# Changing a nanobody against a Gemmata OmpH family protein

The target is an OmpH family outer membrane protein from Gemmata: MKRYAAYGAIGTLLLCVTGCGGPDALVKEFIANLNVYAETLEKREPKEKQQAALERIKATTEKIDRLKLSKEDQDKLFARYDAEFKRVKERVEAAQKAVAMEGADADTPDLFATFKLK

The starting nanobody, numbered sequentially rather than by an antibody scheme: QVQLVESGGGMVQPGGSLRLSCAASGFDFFYFSMSWVRRAPGKGPEWVSVIGPLFGSTSYADSVEGRFTISRDNAKNTLYLQMNSLKPEDTALYYCARGPSPDPSLLKYWGQGTQVTVSS

This is the structural model for those sequences.
Amino acid sequence: MKRYAAYGAIGTLLLCVTGCGGPDALVKEFIANLNVYAETLEKREPKEKQQAALERIKATTEKIDRLKLSKEDQDKLFARYDAEFKRVKERVEAAQKAVAMEGADADTPDLFATFKLK
Amino acid sequence: QVQLVESGGGMVQPGGSLRLSCAASGFDFFYFSMSWVRRAPGKGPEWVSVIGPLFGSTSYADSVEGRFTISRDNAKNTLYLQMNSLKPEDTALYYCARGPSPDPSLLKYWGQGTQVTVSS
């Protein structure tokens, strides 16, 4: 084993996980943007702020899509953040439902609309 | 105003394939889930498939799973349904609809439909 490979592999892996702007950083940004959007709904912020938060979600989604990960690799990536993602998904869905119950427009985005017939 | 226009239907023999398209306009396509719904002769509407806006999340009715593939192209505002291994019972008017509901009666925005006929 060459001495440079051990140092480089450990250092590179640690730095990339914590902040190098790779796939993990994009998923954290995506989750952060979903939390911001949920907050705009919870606070009944003006539609301009809600739309700005949605545009940030769209931009982050496009960055992740440009990684061109296989389905397996994308599933593994999101699995590392499963608890955080599940919480923010539930938060967004609850906030959208609360707004809809107040007579909100039927044109409200439905970001997580996947279901399975039984 | 929301507009959904389906195309790609036709007549095909059992075992054949067709690809349906739906051109969407009048709304920001990216933020909405999209569904395919079909109506066979003498039957009520049946939900076929849905695709969400995030990361290509999909779901299918049991009767079509493994044979049909829903997809979307957000740059072209277009929804697709690739239909393989077609059977006579797939004969129906196929509609593009906006929204995720497994109950087709709850979907507000539909196209006029495209006819798919599977017969020998």

All structures here, and all verdicts on binding, are computed rather than measured.

1. The starting nanobody is the first template, the design to beat. This candidate changes serine 33 to methionine and proline 102 to leucine. Ser33 hydrogen-bonds to target Asp110, and Pro102 rests against target Phe115. The candidate is predicted to bind worse and is dropped. No reliable structure emerges, but methionine cannot replace serine's hydroxyl, which may contribute.

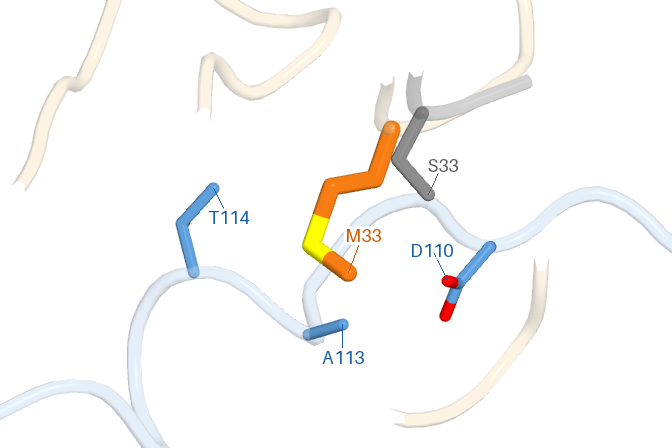
Serine 33 to methionine, with the old side chain gray, the new one orange, and target Asp110, Ala113 and Thr114 blue. Here and below, any dashes link polar atoms that lie close in one sampled model; the text follows the consensus of the predictions, so the two can differ.

2. Aspartate 28 to leucine comes with arginine 98 to glycine. Asp28 in CDR1 lies near the like-charged target Glu55, while Arg98 in CDR3 forms a salt bridge with target Asp107. Predicted binding is far worse, so the template stays. The binding geometry is uncertain, though losing the salt bridge plausibly outweighs any relief from repulsion.

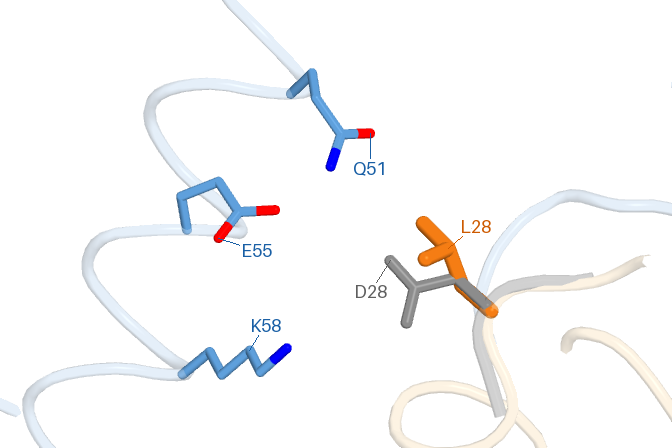
Aspartate 28 to leucine, overlaid on the template's pose, with target Gln51, Glu55 and Lys58.

3. The changes are serine 33 to threonine, opposite target Asp110, and tyrosine 109 to phenylalanine, where the tyrosine only grazes target Asp107. Binding is predicted to be about the same, and neither is adopted. Thr33 hydrogen-bonds to the backbone of target Asp110, and Phe109 makes no lasting contact. Another small hydroxyl side chain seems acceptable at position 33.

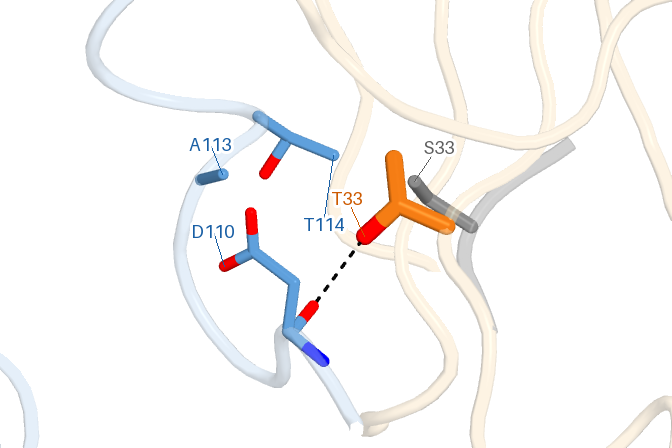
Serine 33 to threonine beside target Asp110, Ala113 and Thr114.

4. This candidate changes threonine 58 to leucine and proline 100 to lysine. Thr58 brushes target Thr114, and Pro100 lies against target Ala113 and Phe115. It is predicted to bind about as well as the template, which is retained. Leu58 skims target Ala113. Lys100 keeps proline's packing and adds a salt bridge to target Asp110 and a hydrogen bond to the backbone of target Phe112. The contacts do not explain why these additions bring no gain.

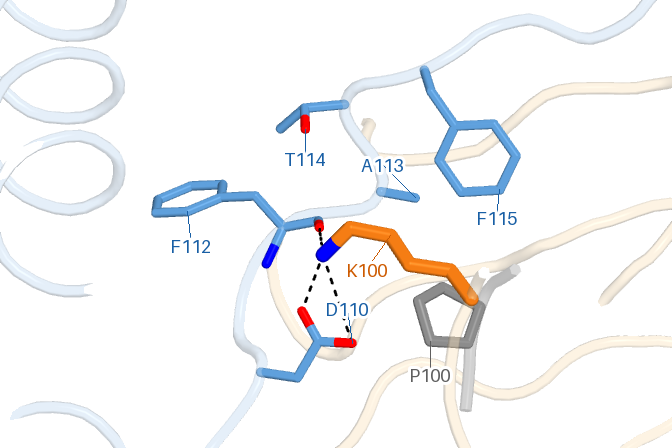
Proline 100 to lysine among target Asp110, Phe112, Ala113 and Phe115.

5. Leucine 54 to histidine is paired with arginine 98 to tyrosine. The nanobody's Leu54, in CDR2, nestles among target Phe30, Leu111 and Phe112, and Arg98 pairs with target Asp107. The prediction is worse binding, and both changes are discarded. Without a trustworthy structure, two explanations remain open: polar histidine may suit the oily patch poorly, and tyrosine has no charge to offer the aspartate.

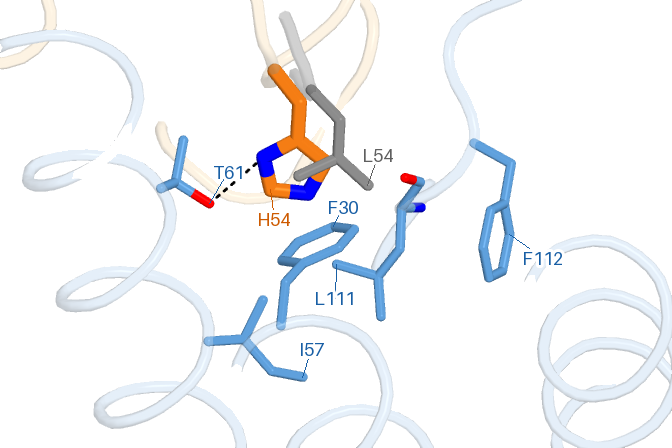
Leucine 54 to histidine, facing target Phe30, Ile57, Leu111 and Phe112.

6. Next come tyrosine 31 to arginine and serine 57 to glycine. Tyr31 in CDR1 packs against target Leu54, Lys58 and Pro109, and hydrogen-bonds to target Glu55 and the backbones of target Leu54 and Asp110. Ser57 hydrogen-bonds to target Thr114. This candidate is predicted to bind far worse and is set aside. It cannot be placed reliably. Flexible, charged arginine is probably a poor substitute for a ring beside a lysine, although losing the serine may also matter.

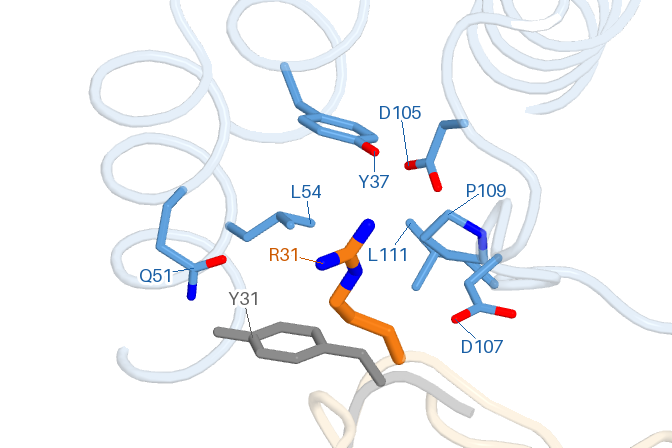
Tyrosine 31 to arginine, with target Leu54, Asp107, Pro109 and Leu111.

7. Proline 53 to glycine accompanies arginine 98 to serine. Pro53 sits against target Leu111, and Arg98 supplies the salt bridge to target Asp107. Modelled binding is worse, leaving the template in place. The complex is not confidently resolved, but a looser CDR2 or the missing charge could be responsible. Each Arg98 replacement has fared poorly, always alongside another change.

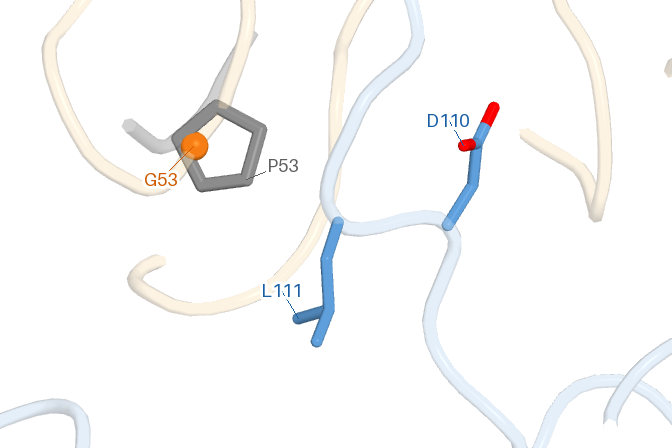
Proline 53 to glycine near target Asp110 and Leu111.

8. Tyrosine 31 to arginine returns, now with phenylalanine 32 to leucine. Tyr31 spans the target's helix at Leu54 and its loop at Pro109, while Phe32 covers target Asp107, Thr108 and Pro109. The pair is predicted to make binding far worse and is not kept. No dependable pose is available, but the shared outcome with candidate 6 casts suspicion on Arg31.

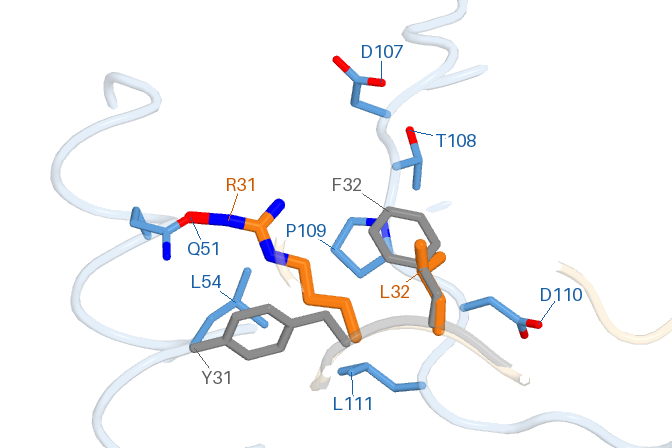
Tyrosine 31 to arginine and phenylalanine 32 to leucine, with target Leu54, Asp107, Thr108 and Pro109.

9. This candidate changes phenylalanine 30 to methionine and glycine 99 to proline. The nanobody's Phe30 leans on target Lys58 and Thr61, and Gly99 just reaches target Asp110. Far worse binding is predicted, and the template stands. The new contacts cannot be read with confidence. Methionine may pack less well than a flat ring, or position 99 may need glycine's small size and backbone freedom.

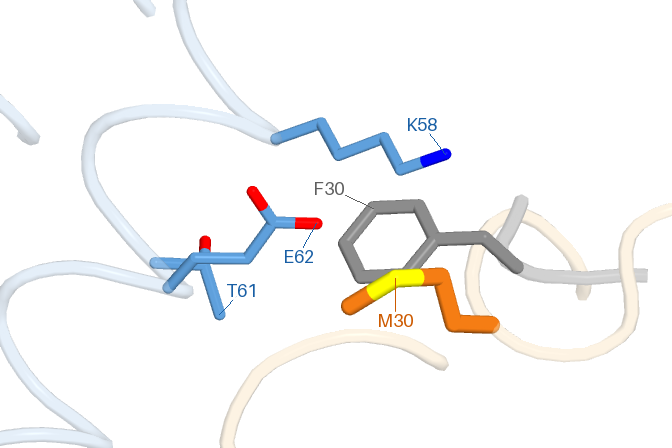
Phenylalanine 30 to methionine beside target Lys58, Thr61 and Glu62.

10. Proline 100 to serine is combined with tyrosine 109 to arginine, both in CDR3. Pro100 contacts target Ala113 and Phe115, and Tyr109 lightly touches target Asp107. The candidate is predicted to bind better and becomes the template. Ser100 preserves the packing and adds a hydrogen bond from its backbone to target Asp110, while Arg109 remains peripheral. Proline lacks a backbone NH, so supplying one may help. Lysine brought no gain here in candidate 4, however, and Arg109 may contribute through attraction to the acidic loop.

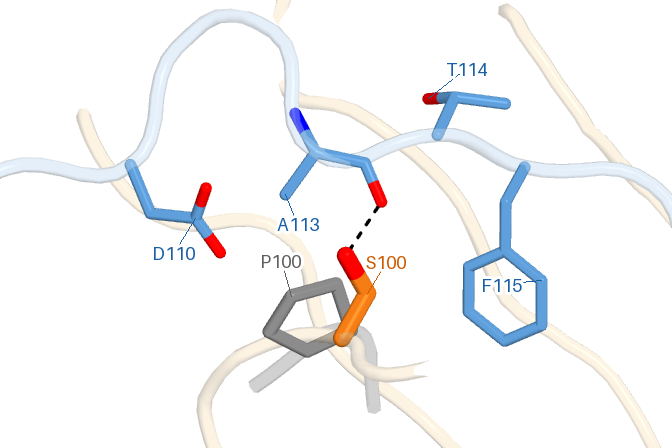
Proline 100 to serine, with target Asp110, Ala113, Thr114 and Phe115.

11. The changes are isoleucine 51 to histidine and serine 101 to tryptophan. Ile51 has no stable target contact, and Ser101 only brushes target Phe115. Predicted binding is better, so both enter the template. His51 makes no steady contact either. Trp101 packs against target Gln96, Lys97, Thr108 and Asp110, hydrogen-bonds to that glutamine, and pairs backbone to backbone with the threonine. A large ring bridging helix and loop is the likelier source of the gain, though neither change is tested alone.

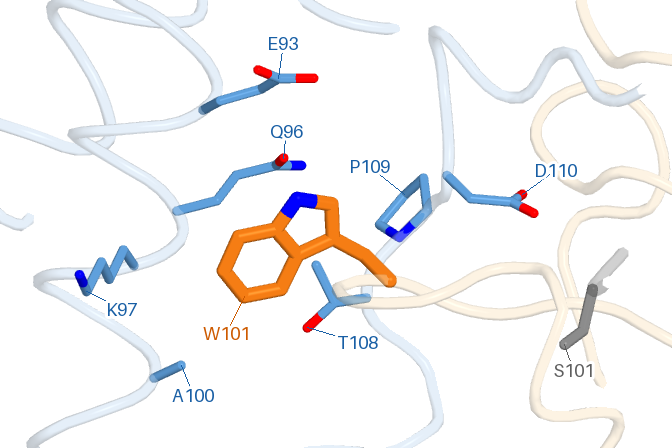
Serine 101 to tryptophan, with the earlier nanobody overlaid on the new pose, near target Gln96, Lys97, Thr108 and Asp110.

12. Glycine 52 to valine comes with proline 102 to glutamate. Gly52 grazes target Ala113, and Pro102 has no persistent contact in this template. The candidate is predicted to bind worse and is dropped. Val52 presses against target Phe112 and Ala113, and Glu102 finds no partner. The nanobody shifts, and Ser33 trades its hydrogen bonds with target Asp110 for bonding to that residue's backbone. Added bulk at position 52 may displace a close fit.

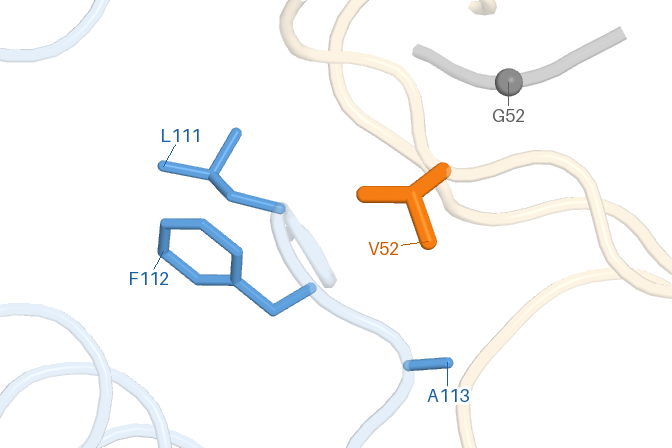
Glycine 52 to valine beside target Leu111, Phe112 and Ala113.

13. Here tyrosine 31 to histidine joins glycine 52 to valine. Tyr31 hydrogen-bonds to the backbone of target Leu54 and packs against it and target Lys58, Pro109 and Leu111; Gly52 lies at the edge of target Ala113. Computed binding is far worse, and the template is unchanged. His31 keeps tyrosine's partners and Val52 again meets target Phe112 and Ala113, but the pose moves. Ser33 loses a hydrogen bond to target Asp110, as does Trp101 to target Gln96, suggesting that the cost falls away from the changed residues.

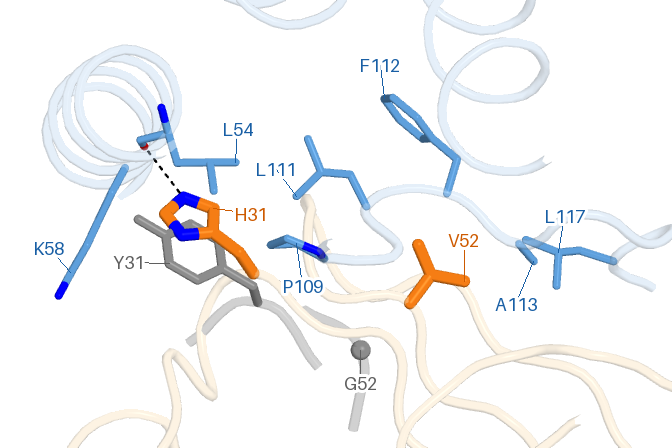
Tyrosine 31 to histidine and glycine 52 to valine, with target Leu54, Lys58, Pro109, Phe112 and Ala113.

14. This candidate combines tyrosine 31 to histidine with proline 102 to glutamate. Tyr31 sits between the target's helix and loop, whereas Pro102 has no regular partner. It is expected to bind worse and is not carried forward. His31 touches target Leu54, Glu55 and Pro109 but lacks tyrosine's hydrogen bond, and Glu102 stays unengaged. Ser33 also loses its bonds to target Asp110, so the smaller ring may support CDR1 less well.

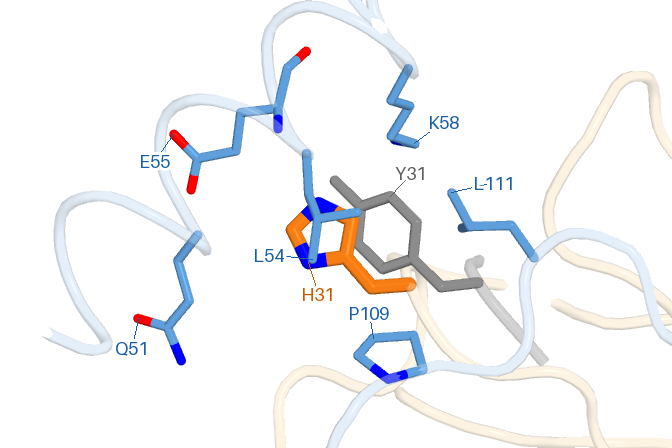
Tyrosine 31 to histidine among target Leu54, Glu55, Lys58 and Pro109.

15. Tyrosine 31 to histidine, at the same helix and loop contact, is now paired with leucine 106 to glutamate, at a CDR3 position with no steady target contact. Binding is predicted to be far worse, so the template holds. His31 bonds to the backbone of target Leu54 but leaves target Lys58, and Glu106 gains no contact. The nanobody shifts, and Ser33 loses its bonds to target Asp110. Every His31 candidate disturbs that pairing, which suggests that tyrosine helps position it.

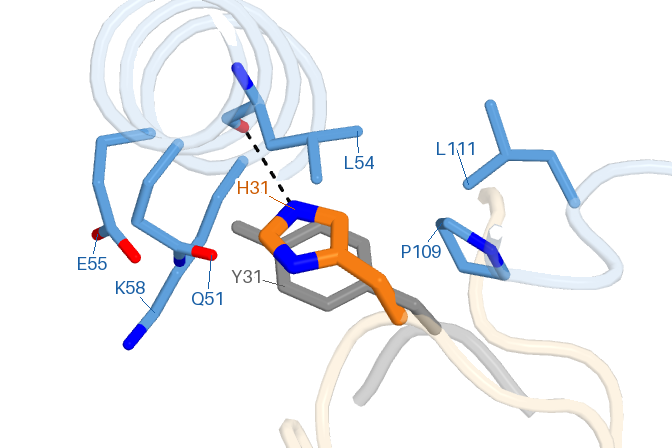
Tyrosine 31 to histidine, with target Leu54, Lys58, Pro109 and Leu111.

16. Phenylalanine 32 to tyrosine accompanies serine 105 to glycine. Phe32 lies over target Asp107, Thr108 and Pro109, while Ser105 makes no sustained contact. This candidate is predicted to bind far better and takes over as the template. Tyr32 still packs against target Thr108 and Pro109 and now hydrogen-bonds to the backbone of target Asp107. The backbone of Trp101 also gains a bond to target Thr108. The added hydroxyl probably secures a ring that already fits, although Gly105, still without a contact, could help by reshaping CDR3.

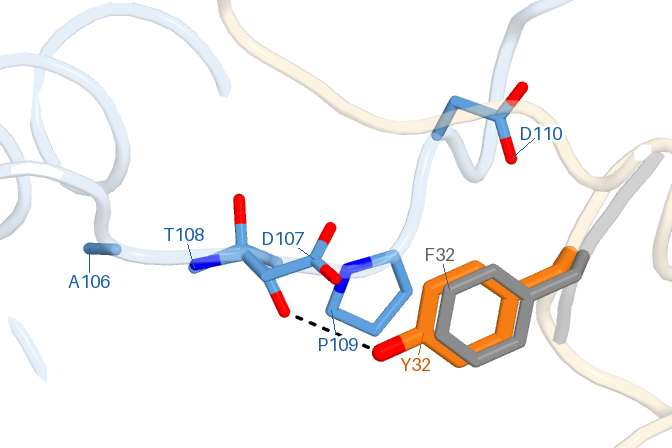
Phenylalanine 32 to tyrosine beside target Asp107, Thr108 and Pro109.

17. The changes are phenylalanine 29 to serine and serine 33 to leucine. Phe29 does not consistently touch the target, and Ser33 hydrogen-bonds to target Asp110. The prediction is far worse binding, and both are rejected. No credible pose results. Leucine puts a greasy group where a hydroxyl met an acid, a likely penalty, and removing Phe29 may weaken the internal support of CDR1.

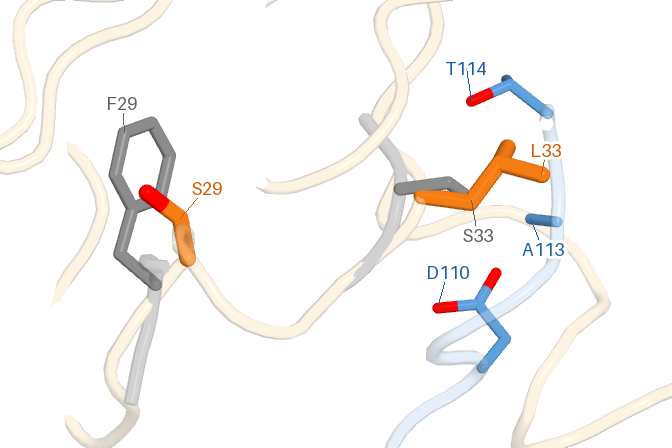
Serine 33 to leucine and phenylalanine 29 to serine, overlaid on the template's pose, with target Asp110, Ala113 and Thr114.

18. Serine 33 to asparagine is tried with proline 53 to alanine. Ser33 bonds to target Asp110, and Pro53 rests on the adjacent target Leu111. Modelled binding is far worse, so the template remains. The structure is too uncertain to show why. Polarity alone may be insufficient at position 33 if the side chain is too large, but losing proline's rigidity could also matter.

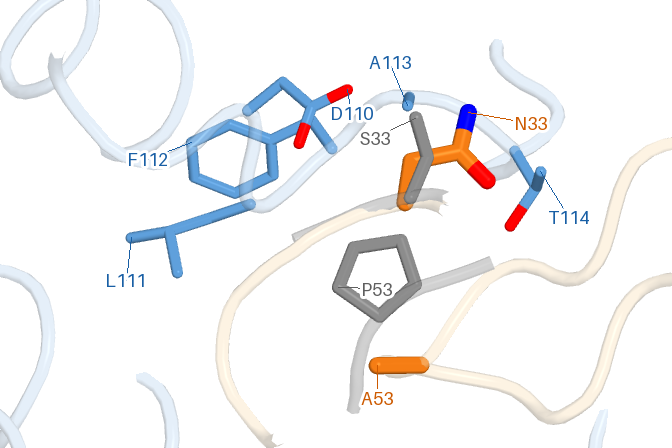
Serine 33 to asparagine and proline 53 to alanine, overlaid on the template's pose, with target Asp110, Leu111 and Ala113.

19. This candidate changes glycine 99 to threonine and proline 102 to phenylalanine. Gly99 skims target Asp110, and Pro102 now packs against target Lys97 and Ala100. It is predicted to bind far worse and is discarded. Both new residues keep the same partners, but the pose shifts. Asp28 loses a hydrogen bond to target Gln51, Tyr31 leaves target Leu111, and the backbone of Ser33 releases target Asp110. As in candidate 9, there may be little room for a side chain at position 99.

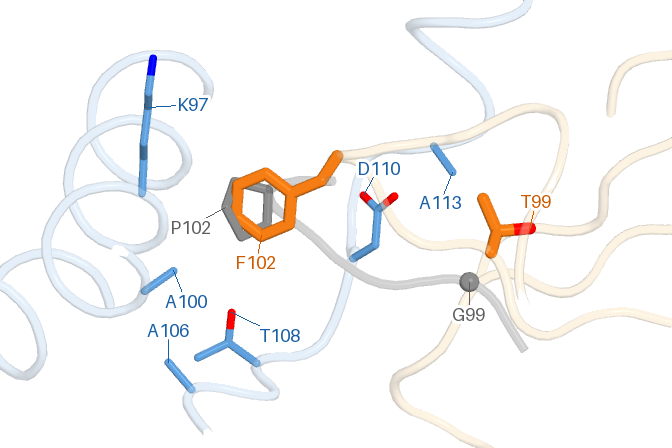
Proline 102 to phenylalanine and glycine 99 to threonine, with target Lys97, Ala100, Thr108 and Asp110.

The best design overall is candidate 16, which has a confidently modelled interface and is predicted to bind far better than the starting nanobody. It carries phenylalanine 32 to tyrosine, isoleucine 51 to histidine, proline 100 to serine, serine 101 to tryptophan, serine 105 to glycine and tyrosine 109 to arginine.

Its sequence: QVQLVESGGGMVQPGGSLRLSCAASGFDFFYYSMSWVRRAPGKGPEWVSVHGPLFGSTSYADSVEGRFTISRDNAKNTLYLQMNSLKPEDTALYYCARGSWPDPGLLKRWGQGTQVTVSS

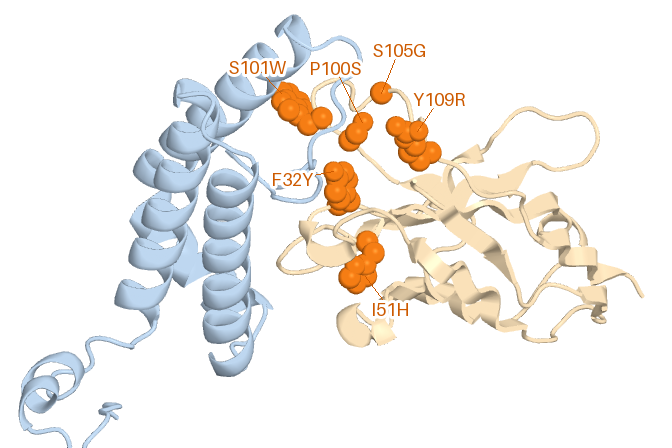
The whole final complex, with the target pale blue, the nanobody pale orange, and side chains that differ from the start as orange spheres.

The predictions favor a binder that grips the target loop from Asp107 to Leu111 and reaches the helices beside it. Because changes came in pairs, the preferences at single positions are inferences. In CDR1, they point to aromatic rings at 30, 31 and 32, with tyrosine at the last two combining packing with hydrogen bonds to the target backbone. Position 33 suits a small hydroxyl side chain facing target Asp110.

In CDR2, the favored residues are hydrophobic: the nanobody's Pro53, Leu54 and Phe55 cover a patch that includes target Phe30, Ile57, Ile64, Phe78 and Leu111. In CDR3, the predictions favor arginine at 98 for target Asp107, serine at 100, and tryptophan at 101 to link the target's loop to its helix at Glu93 and Gln96.

They argue against arginine or histidine at 31, side chains larger than threonine at 33, histidine at 54, loss of the charge at 98, and added bulk at Gly52 or Gly99. A change can keep or add local contacts and still lower predicted binding, especially when the hydrogen bonds to target Asp110 are disturbed.